The target was a DUF7344 domain-containing protein from Halobacteriales: MSQDQNRGSVSPPNVSEKDVLPIDSESESLDAILRALSDHRRRCICHYLAQSDEAMTVDELAELLAASMTAKTRAVLTSAEIEKTRAELLQMHLPKLTEVGIVAHDADEGVVRLADSPGVEECLRAATSVDLQ

The starting design was a 79-residue minibinder: MSEEEEEYIEREIRALLRFLRALKKIMQEDPDEDEPERRSARQFLRRILKRLLKLMSSNPRFKDSPFYREARDIYEILQ

Computed backbone of the complex, before any changes:
């Protein structure tokens, strides 16, 4: 099996920096994104948003995150636990994720979605590979 | 390893390599800070580097590359 793949997969060894690494204008964006994703709570938020094809409400995100952080099912969360998490989302996490371009938050409708950008998808794929392993 | 698995692994390597310069910059900042959140963030970044090194070491296109040596050097700073 591996011998057949090796014969079909042999490539030249010249992997260029330009072909793999970001250009300078992308580097600052990737720095900010990586710093934002270094917080596990924000990674959980992005994970939930990535599982949905639609925008999620802040209230729904707060329930999911609160359940994750307390190791409880959603059915046994108290209103106080949910409200604490909702406050954290609104005051800390969503502002940071919006600032770096990972999410879009519509405060009037109270909904959040992932940014529709290949750079965001790539960053989240990288973060997920580390968290699952 | 199948062609599909090899292509998937290469995409993961390329995705992680895009963070290499950001990782270097962050890892060279304030190494003495002992805040729990900062320690947790550095542990996550260390896991990214470890994953990247593991993937590159098993891939013929990357295992002898300057990217592998650069990632290894950054990872050793964390030791």
């Amino acid at each position: 099996m591996s011998q057949d793949q090796n014969r079909g997969s042999v490539s030249p060894p010249n992997v260029s920096e330009k072909d793999v690494l970001p250009i300078d204008s992308e580097s600052e964006s990737l720095d900010a994104i990586l710093r934002a994703l270094s917080d596990h709570r924000r990674r959980c938020i992005c994970h939930y948003l990535a599982q949905s094809d639609e925008a999620m409400t802040v209230d729904e995100l707060a329930e999911l995150l609160a359940a994750s952080m307390t190791a409880k099912t959603r059915a046994v969360l108290t209103s106080a636990e949910i409200e604490k998490t909702r406050a954290e989302l609104l005051q800390m996490h969503l502002p940071k994720l919006t600032e770096v371009g990972i999410v879009a938050h519509d405060a009037d409708e109270g909904v959040v979605r992932l940014a529709d950008s290949p750079g965001v998808e790539e960053c989240l794929r990288a973060a997920t590979s580390v968290d699952l392993q | 390893m199948s062609e599909e698995e090899e292509e998937y692994i290469e995409r993961e390597i390329r995705a992680l390599l895009r963070f290499l310069r950001a990782l270097k910059k962050i890892m060279q900042e304030d190494p003495d800070e002992d805040e729990p959140e900062r320690r947790s963030a550095r542990q996550f970044l260390r896991r990214i580097l470890k994953r990247l090194l593991k993937l590159m070491s098993s891939n013929p296109r990357f295992k002898d590359s300057p990217f592998y040596r650069e990632a290894r050097d950054i990872y050793e700073i964390l030791q």

The site centred on two helical stretches of the target, one bearing Asp31, Leu34 and Arg35, the other running from Glu122 to Val130. The binder's first two helices lay across this mix of nonpolar and charged side chains. All structures and binding effects described here came from computation, not experiment.

## Variant 1: positions 16, 47 and 61

Changing the binder's leucine 16 to tyrosine, arginine 47 to threonine and arginine 61 to glutamine was predicted to diminish binding greatly. In the starting design, Leu16 rested on target Ala126, Arg47 formed a salt bridge with Asp131, and Arg61 touched Ser11 and Val15. The variant could not be placed reliably, leaving the cause open.

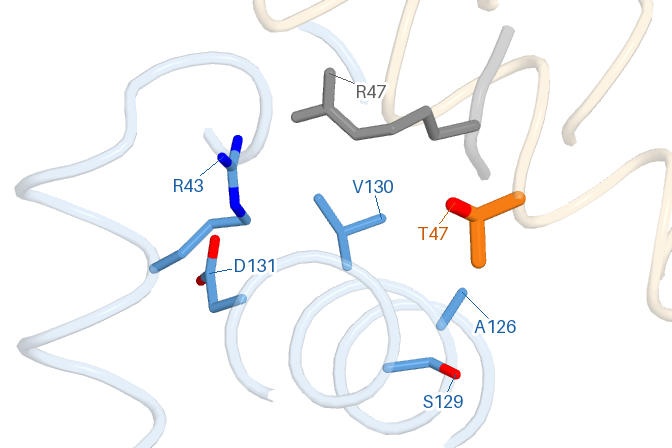
Arginine 47 to threonine near target Arg43, Val130 and Asp131, with the old side chain gray, the new one orange and target residues blue. Each close-up shows one of several predicted models, with close polar atoms joined by dashes; the description keeps to bonds found in a majority of the models.

## Variant 2: positions 6, 44 and 62

With glutamate 6 to methionine, phenylalanine 44 to histidine and phenylalanine 62 to leucine, the design was expected to be a much weaker binder. Glu6 had been marginal, and Phe62 had touched target Val15. Phe44 had nestled among target Ser38, Arg43, Ala127 and Val130, where a smaller, more polar ring may fit poorly, but no dependable complex emerged to show this.

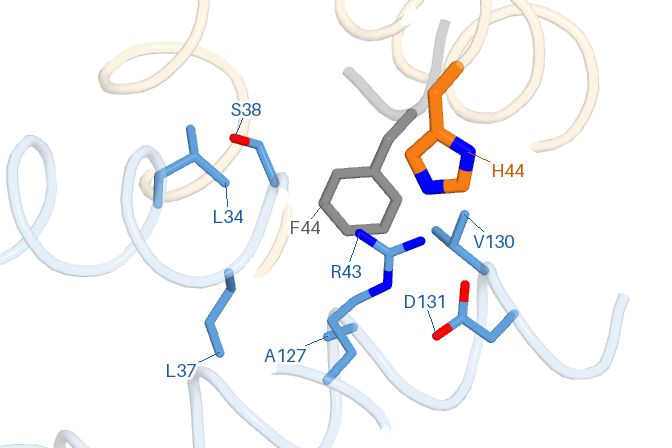
Phenylalanine 44 to histidine, overlaid on the earlier pose, among target Ser38, Arg43, Ala127 and Val130.

## Variant 3: positions 23 and 47

Leucine 23 to tryptophan and arginine 47 to tyrosine made a far poorer predicted binder, with an uncertain binding position. Tryptophan may have been too bulky where Leu23 met target Leu34, and tyrosine could not keep the salt bridge to target Asp131.

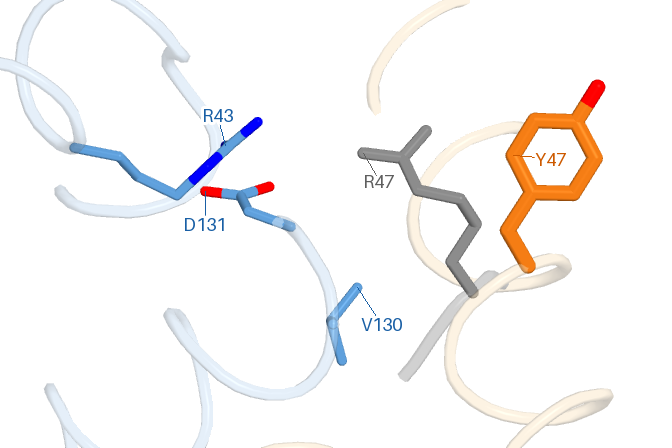
Arginine 47 to tyrosine, overlaid on the earlier pose, beside target Arg43, Val130 and Asp131.

## Variant 4: positions 14 and 21

Arginine 14 to glutamate and arginine 21 to isoleucine left predicted binding about the same. The binder shifted, and Glu14 only grazed target Val20, which Arg14 had leaned on. Ile21 still touched target Glu17 but could not form the old salt bridge, suggesting that this charge pair was dispensable.

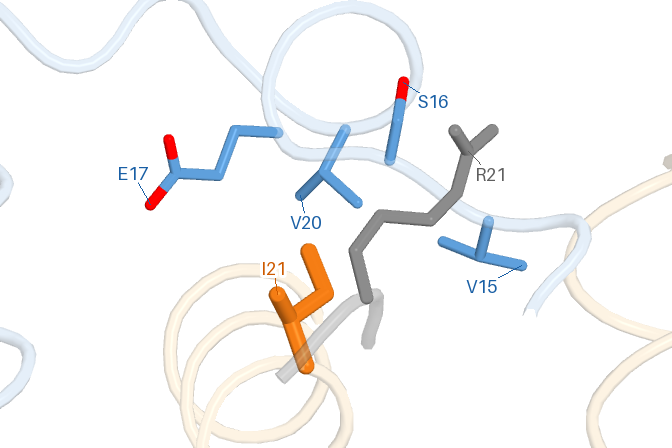
Arginine 21 to isoleucine near target Glu17 and Val20, with the old binder overlaid on the new pose.

## Variant 5: positions 16, 18 and 37

For leucine 16 to phenylalanine, arginine 18 to methionine and glutamate 37 to aspartate, the predicted effect was strongly negative. Leu16 had sat against target Ala126, while Arg18 and Glu37 had paired with target Glu122 and Arg41. An aromatic ring may have crowded position 16, though without a trustworthy pose this remained a guess.

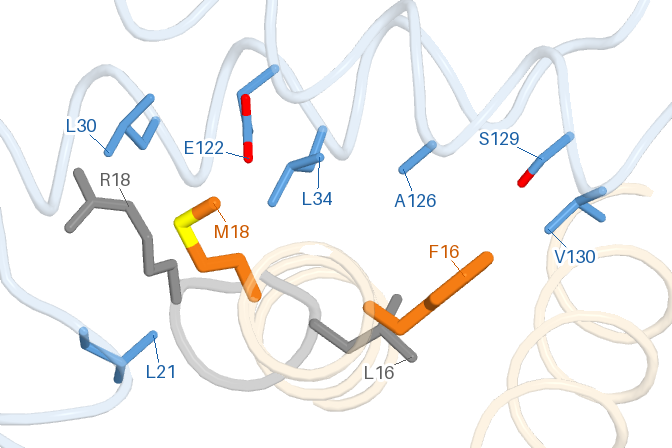
Arginine 18 to methionine and leucine 16 to phenylalanine, with target Leu34, Glu122 and Ala126.

## Variant 6: positions 40 and 47

A design carrying serine 40 to asparagine and arginine 47 to lysine was predicted to bind more tightly. Ser40 had lacked a steady partner, whereas the longer Asn40 hydrogen-bonded to target Asp39. Lys47 exchanged the salt bridge to target Asp131 for a backbone hydrogen bond with Gln133, and stayed near the like-charged Arg43. Either substitution could have helped, and both entered the current lead.

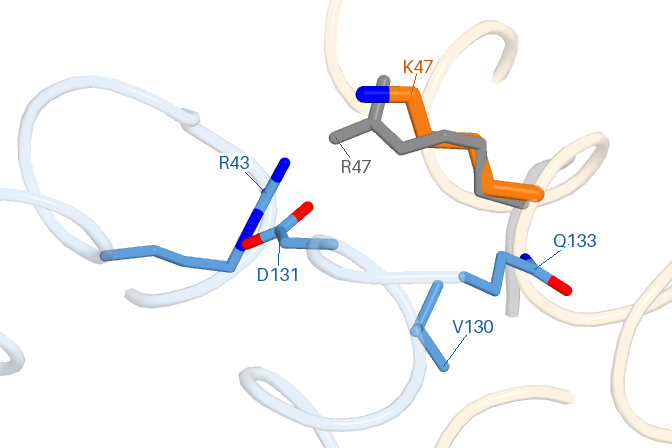
Arginine 47 to lysine near target Arg43, Asp131 and Gln133, with the old binder overlaid on the new pose.

## Variant 7: positions 26 and 44

Isoleucine 26 to methionine together with phenylalanine 44 to tyrosine was predicted to boost binding. Met26 lay against target Arg35, as isoleucine had. Tyr44 kept an aromatic ring against target Arg43 and Val130 and added hydrogen bonds to Asp131 and the backbone of Ala127. Its hydroxyl offered a plausible explanation, although it was not tested alone. Both substitutions were carried forward.

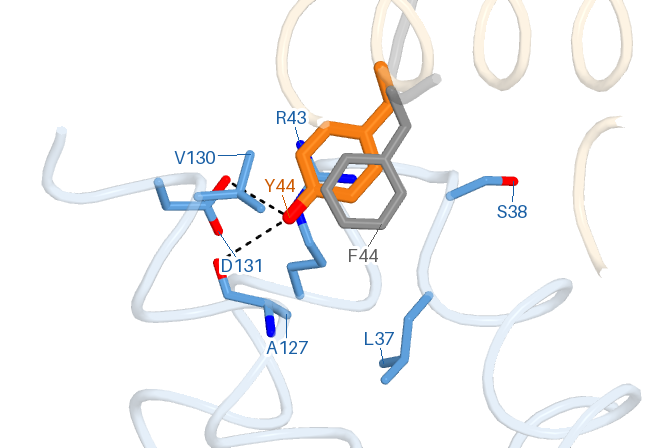
Phenylalanine 44 to tyrosine among target Arg43, Ala127, Val130 and Asp131.

## Variant 8: positions 18, 25 and 37

Arginine 18 to lysine, lysine 25 to isoleucine and glutamate 37 to threonine were predicted to weaken binding sharply. In the current lead, Arg18 lay along target Leu30 and Leu34, but Lys18 only brushed Pro22 and Leu34. Thr37 lost a salt bridge to target Arg42. Removing like charges near target Arg35 (from position 25) and Asp39 (from position 37) apparently did not compensate.

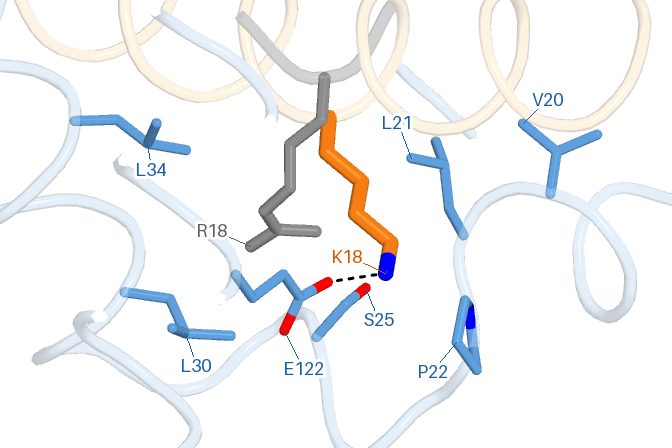
Arginine 18 to lysine near target Pro22, Leu30 and Leu34.

## Variant 9: positions 14, 18 and 61

The combination of arginine 14 to glutamine, arginine 18 to asparagine and arginine 61 to leucine was a poorer predicted binder. Gln14 and Leu61 lost touch with target Val20 and Val15, respectively, and the short Asn18 scarcely reached Leu30 and Leu34. Arginine's long stem can cover nonpolar surface, and losing that cover may have been the cost.

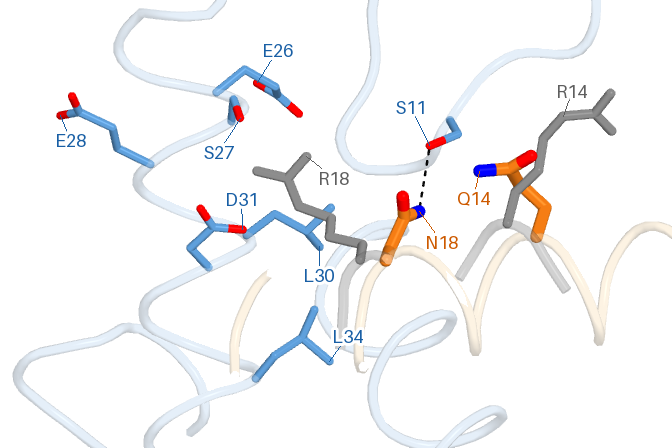
Arginine 18 to asparagine and arginine 14 to glutamine, with target Ser11, Leu30 and Leu34.

## Variant 10: positions 16, 26 and 50

After leucine 16 to alanine, methionine 26 to glutamate and lysine 50 to arginine, the design was expected to bind far more weakly. No reliable arrangement was found. Lys50 had hardly met the target, so likelier causes were thinner nonpolar contact from position 16 to target Ala126 and from position 26 to target Arg35, despite glutamate's complementary charge.

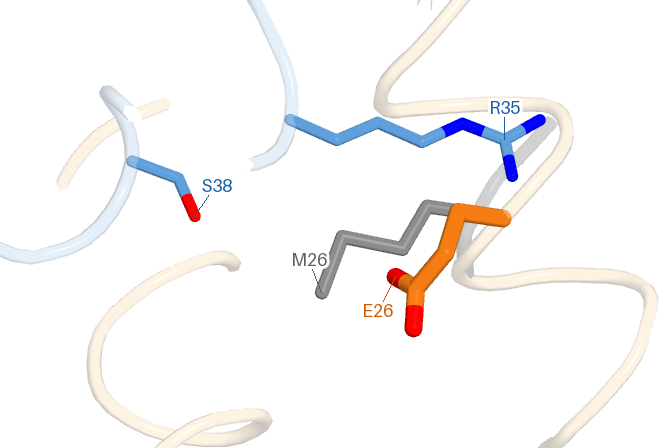
Methionine 26 to glutamate, overlaid on the earlier pose, beside target Arg35 and Ser38.

## Variant 11: positions 18 and 22

The predicted effect of arginine 18 to phenylalanine with alanine 22 to arginine was large and negative. Arg18 and Ala22, one helical turn apart, had both touched target Leu34. A rigid ring beside a newly enlarged neighbour may have overfilled that space, but the modelled complex was too uncertain to tell.

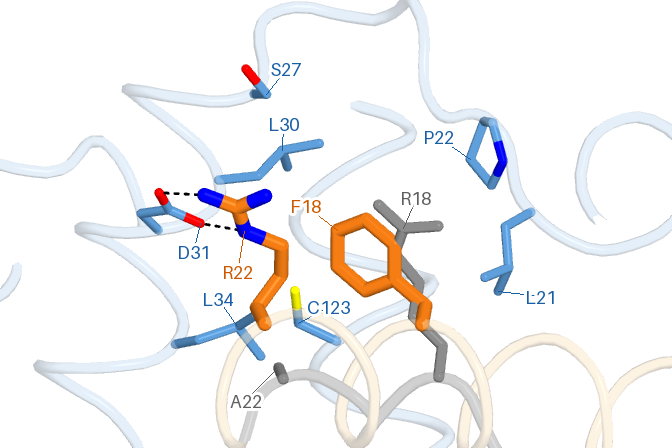
Arginine 18 to phenylalanine and alanine 22 to arginine near target Leu30, Asp31 and Leu34.

## Variant 12: positions 18, 19 and 22

Arginine 18 to methionine, phenylalanine 19 to valine and alanine 22 to arginine gave a better predicted binder. The pose shifted, with Met18 meeting target Glu122 instead of Leu30 and Leu34. Val19 kept contact with target Leu34 and touched Ala126 in place of Ala127. Arg22 formed a salt bridge with target Asp31 while still lying against Leu34, and the binder's Arg11 gained one with Glu122.

Met18 and Arg22 had each appeared in a much weaker predicted binder, so context evidently mattered. Perhaps the smaller valine let the helix settle differently. This variant became the current lead.

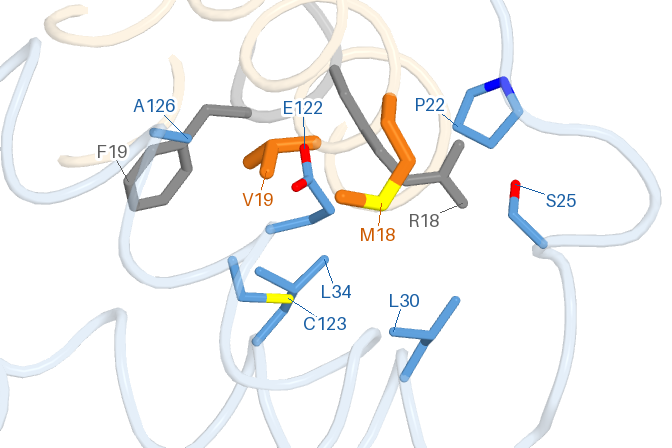
Arginine 18 to methionine and phenylalanine 19 to valine among target Leu34, Glu122 and Ala126.

## Variant 13: positions 32, 37 and 51

Predicted binding hardly moved with aspartate 32 to serine, glutamate 37 to aspartate and arginine 51 to glutamine. Loop position 32 stayed clear of the target, and Asp37 made firmer contact with target Arg35. Gln51 lost a hydrogen bond to target Gln133 but kept those to Ser129, suggesting that a neutral polar side chain sufficed there.

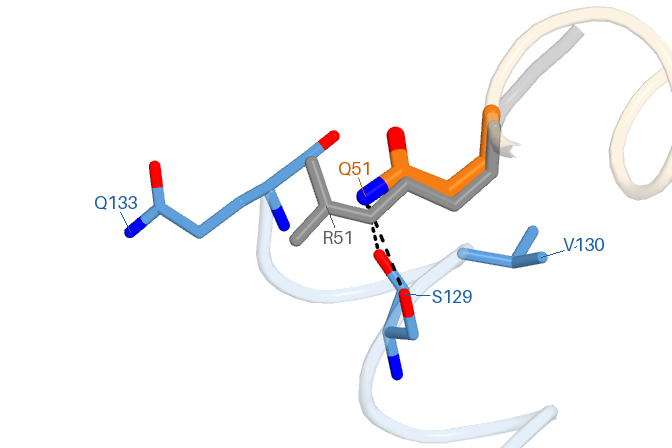
Arginine 51 to glutamine beside target Ser129, Val130 and Gln133.

## Variant 14: positions 33 and 37

Glutamate 33 to leucine plus glutamate 37 to aspartate had a neutral predicted effect. Leu33 reached from the binder's loop to target Arg35, a new contact, while position 37 still only skimmed that residue. Extra contact at the rim seemed to add little.

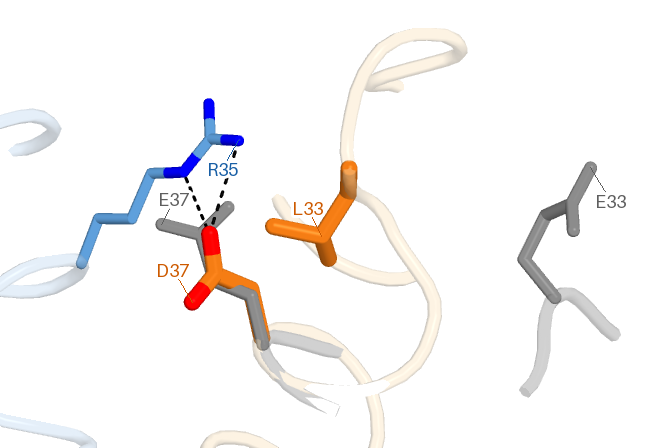
Glutamate 37 to aspartate and glutamate 33 to leucine near target Arg35.

## Variant 15: positions 14 and 15

With arginine 14 to isoleucine and alanine 15 to leucine, the design was expected to bind about as well as the current lead. Ile14 found target Val15, and Leu15 added Glu122 to alanine's contacts with target Arg125 and Ala126. However, the binder shifted and its Arg11 lost the salt bridge to Glu122, so gains and losses may have cancelled.

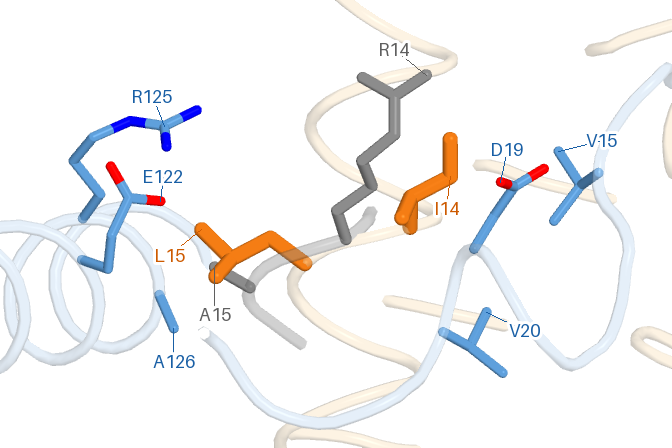
Alanine 15 to leucine and arginine 14 to isoleucine, with target Val15, Glu122, Arg125 and Ala126.

## Variant 16: positions 28 and 47

Glutamine 28 to arginine and lysine 47 to arginine made no appreciable difference to predicted binding. Position 28 had no steady partner either way. Arg47 restored the salt bridge to target Asp131 and hydrogen-bonded to the backbone of Val130, while remaining near Arg43. These added contacts did not explain the flat result.

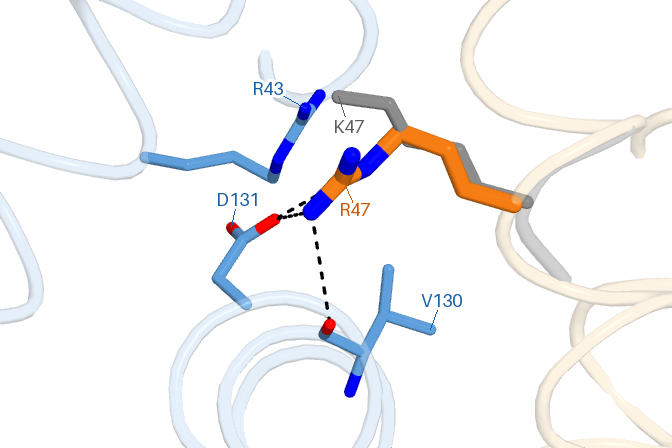
Lysine 47 to arginine beside target Arg43, Val130 and Asp131.

## The resulting design

Variant 12 was the best overall, and was predicted to bind far more tightly than the starting design: MSEEEEEYIEREIRALLMVLRRLKKMMQEDPDEDEPERRNARQYLRKILKRLLKLMSSNPRFKDSPFYREARDIYEILQ

Its confidently modelled interface included the substitutions Met18, Val19, Arg22, Met26, Asn40, Tyr44 and Lys47.

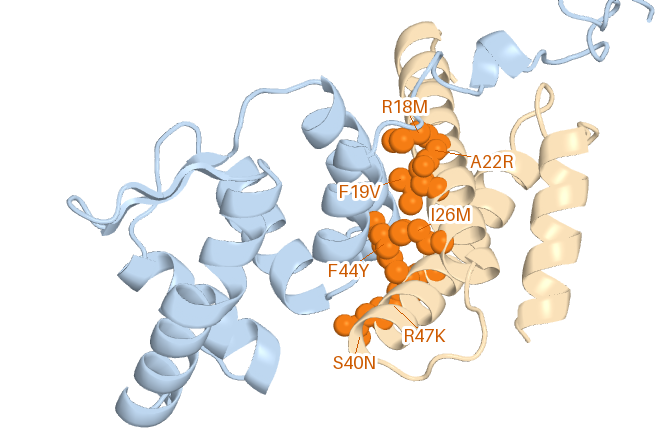
The final complex, with the target pale blue, the binder pale orange and side chains that differ from the start as orange spheres.

## What the target wants

On the binder's first helix, the predictions favored nonpolar side chains of moderate size: Leu16 and Val19 over target Ala126 and Leu34, Met18 against Glu122, and Met26 along Arg35. Polar partners flanked them, with Arg11 pairing with target Glu122, Arg22 with Asp31, and Glu12 hydrogen-bonding to Ser129.

On the second helix, they favored tyrosine at 44 and asparagine at 40, both against target Ser38, although the hydrogen bonds these first made were absent from the final model. Ile48 covered target Val130, lysine or arginine served at 47, and arginine or glutamine at 51 bonded to target Ser129.

Choices to avoid included aromatic rings at binder positions 16, 18, 23 and 47, alanine at 16, lysine or asparagine at 18, glutamate at 26, histidine at 44 and threonine at 47. Each appeared only alongside other substitutions, so these are cautions rather than isolated effects. Overall, the predictions favored a well-fitted nonpolar centre bordered by matching charges, and gave little reward for extra contacts at the rim.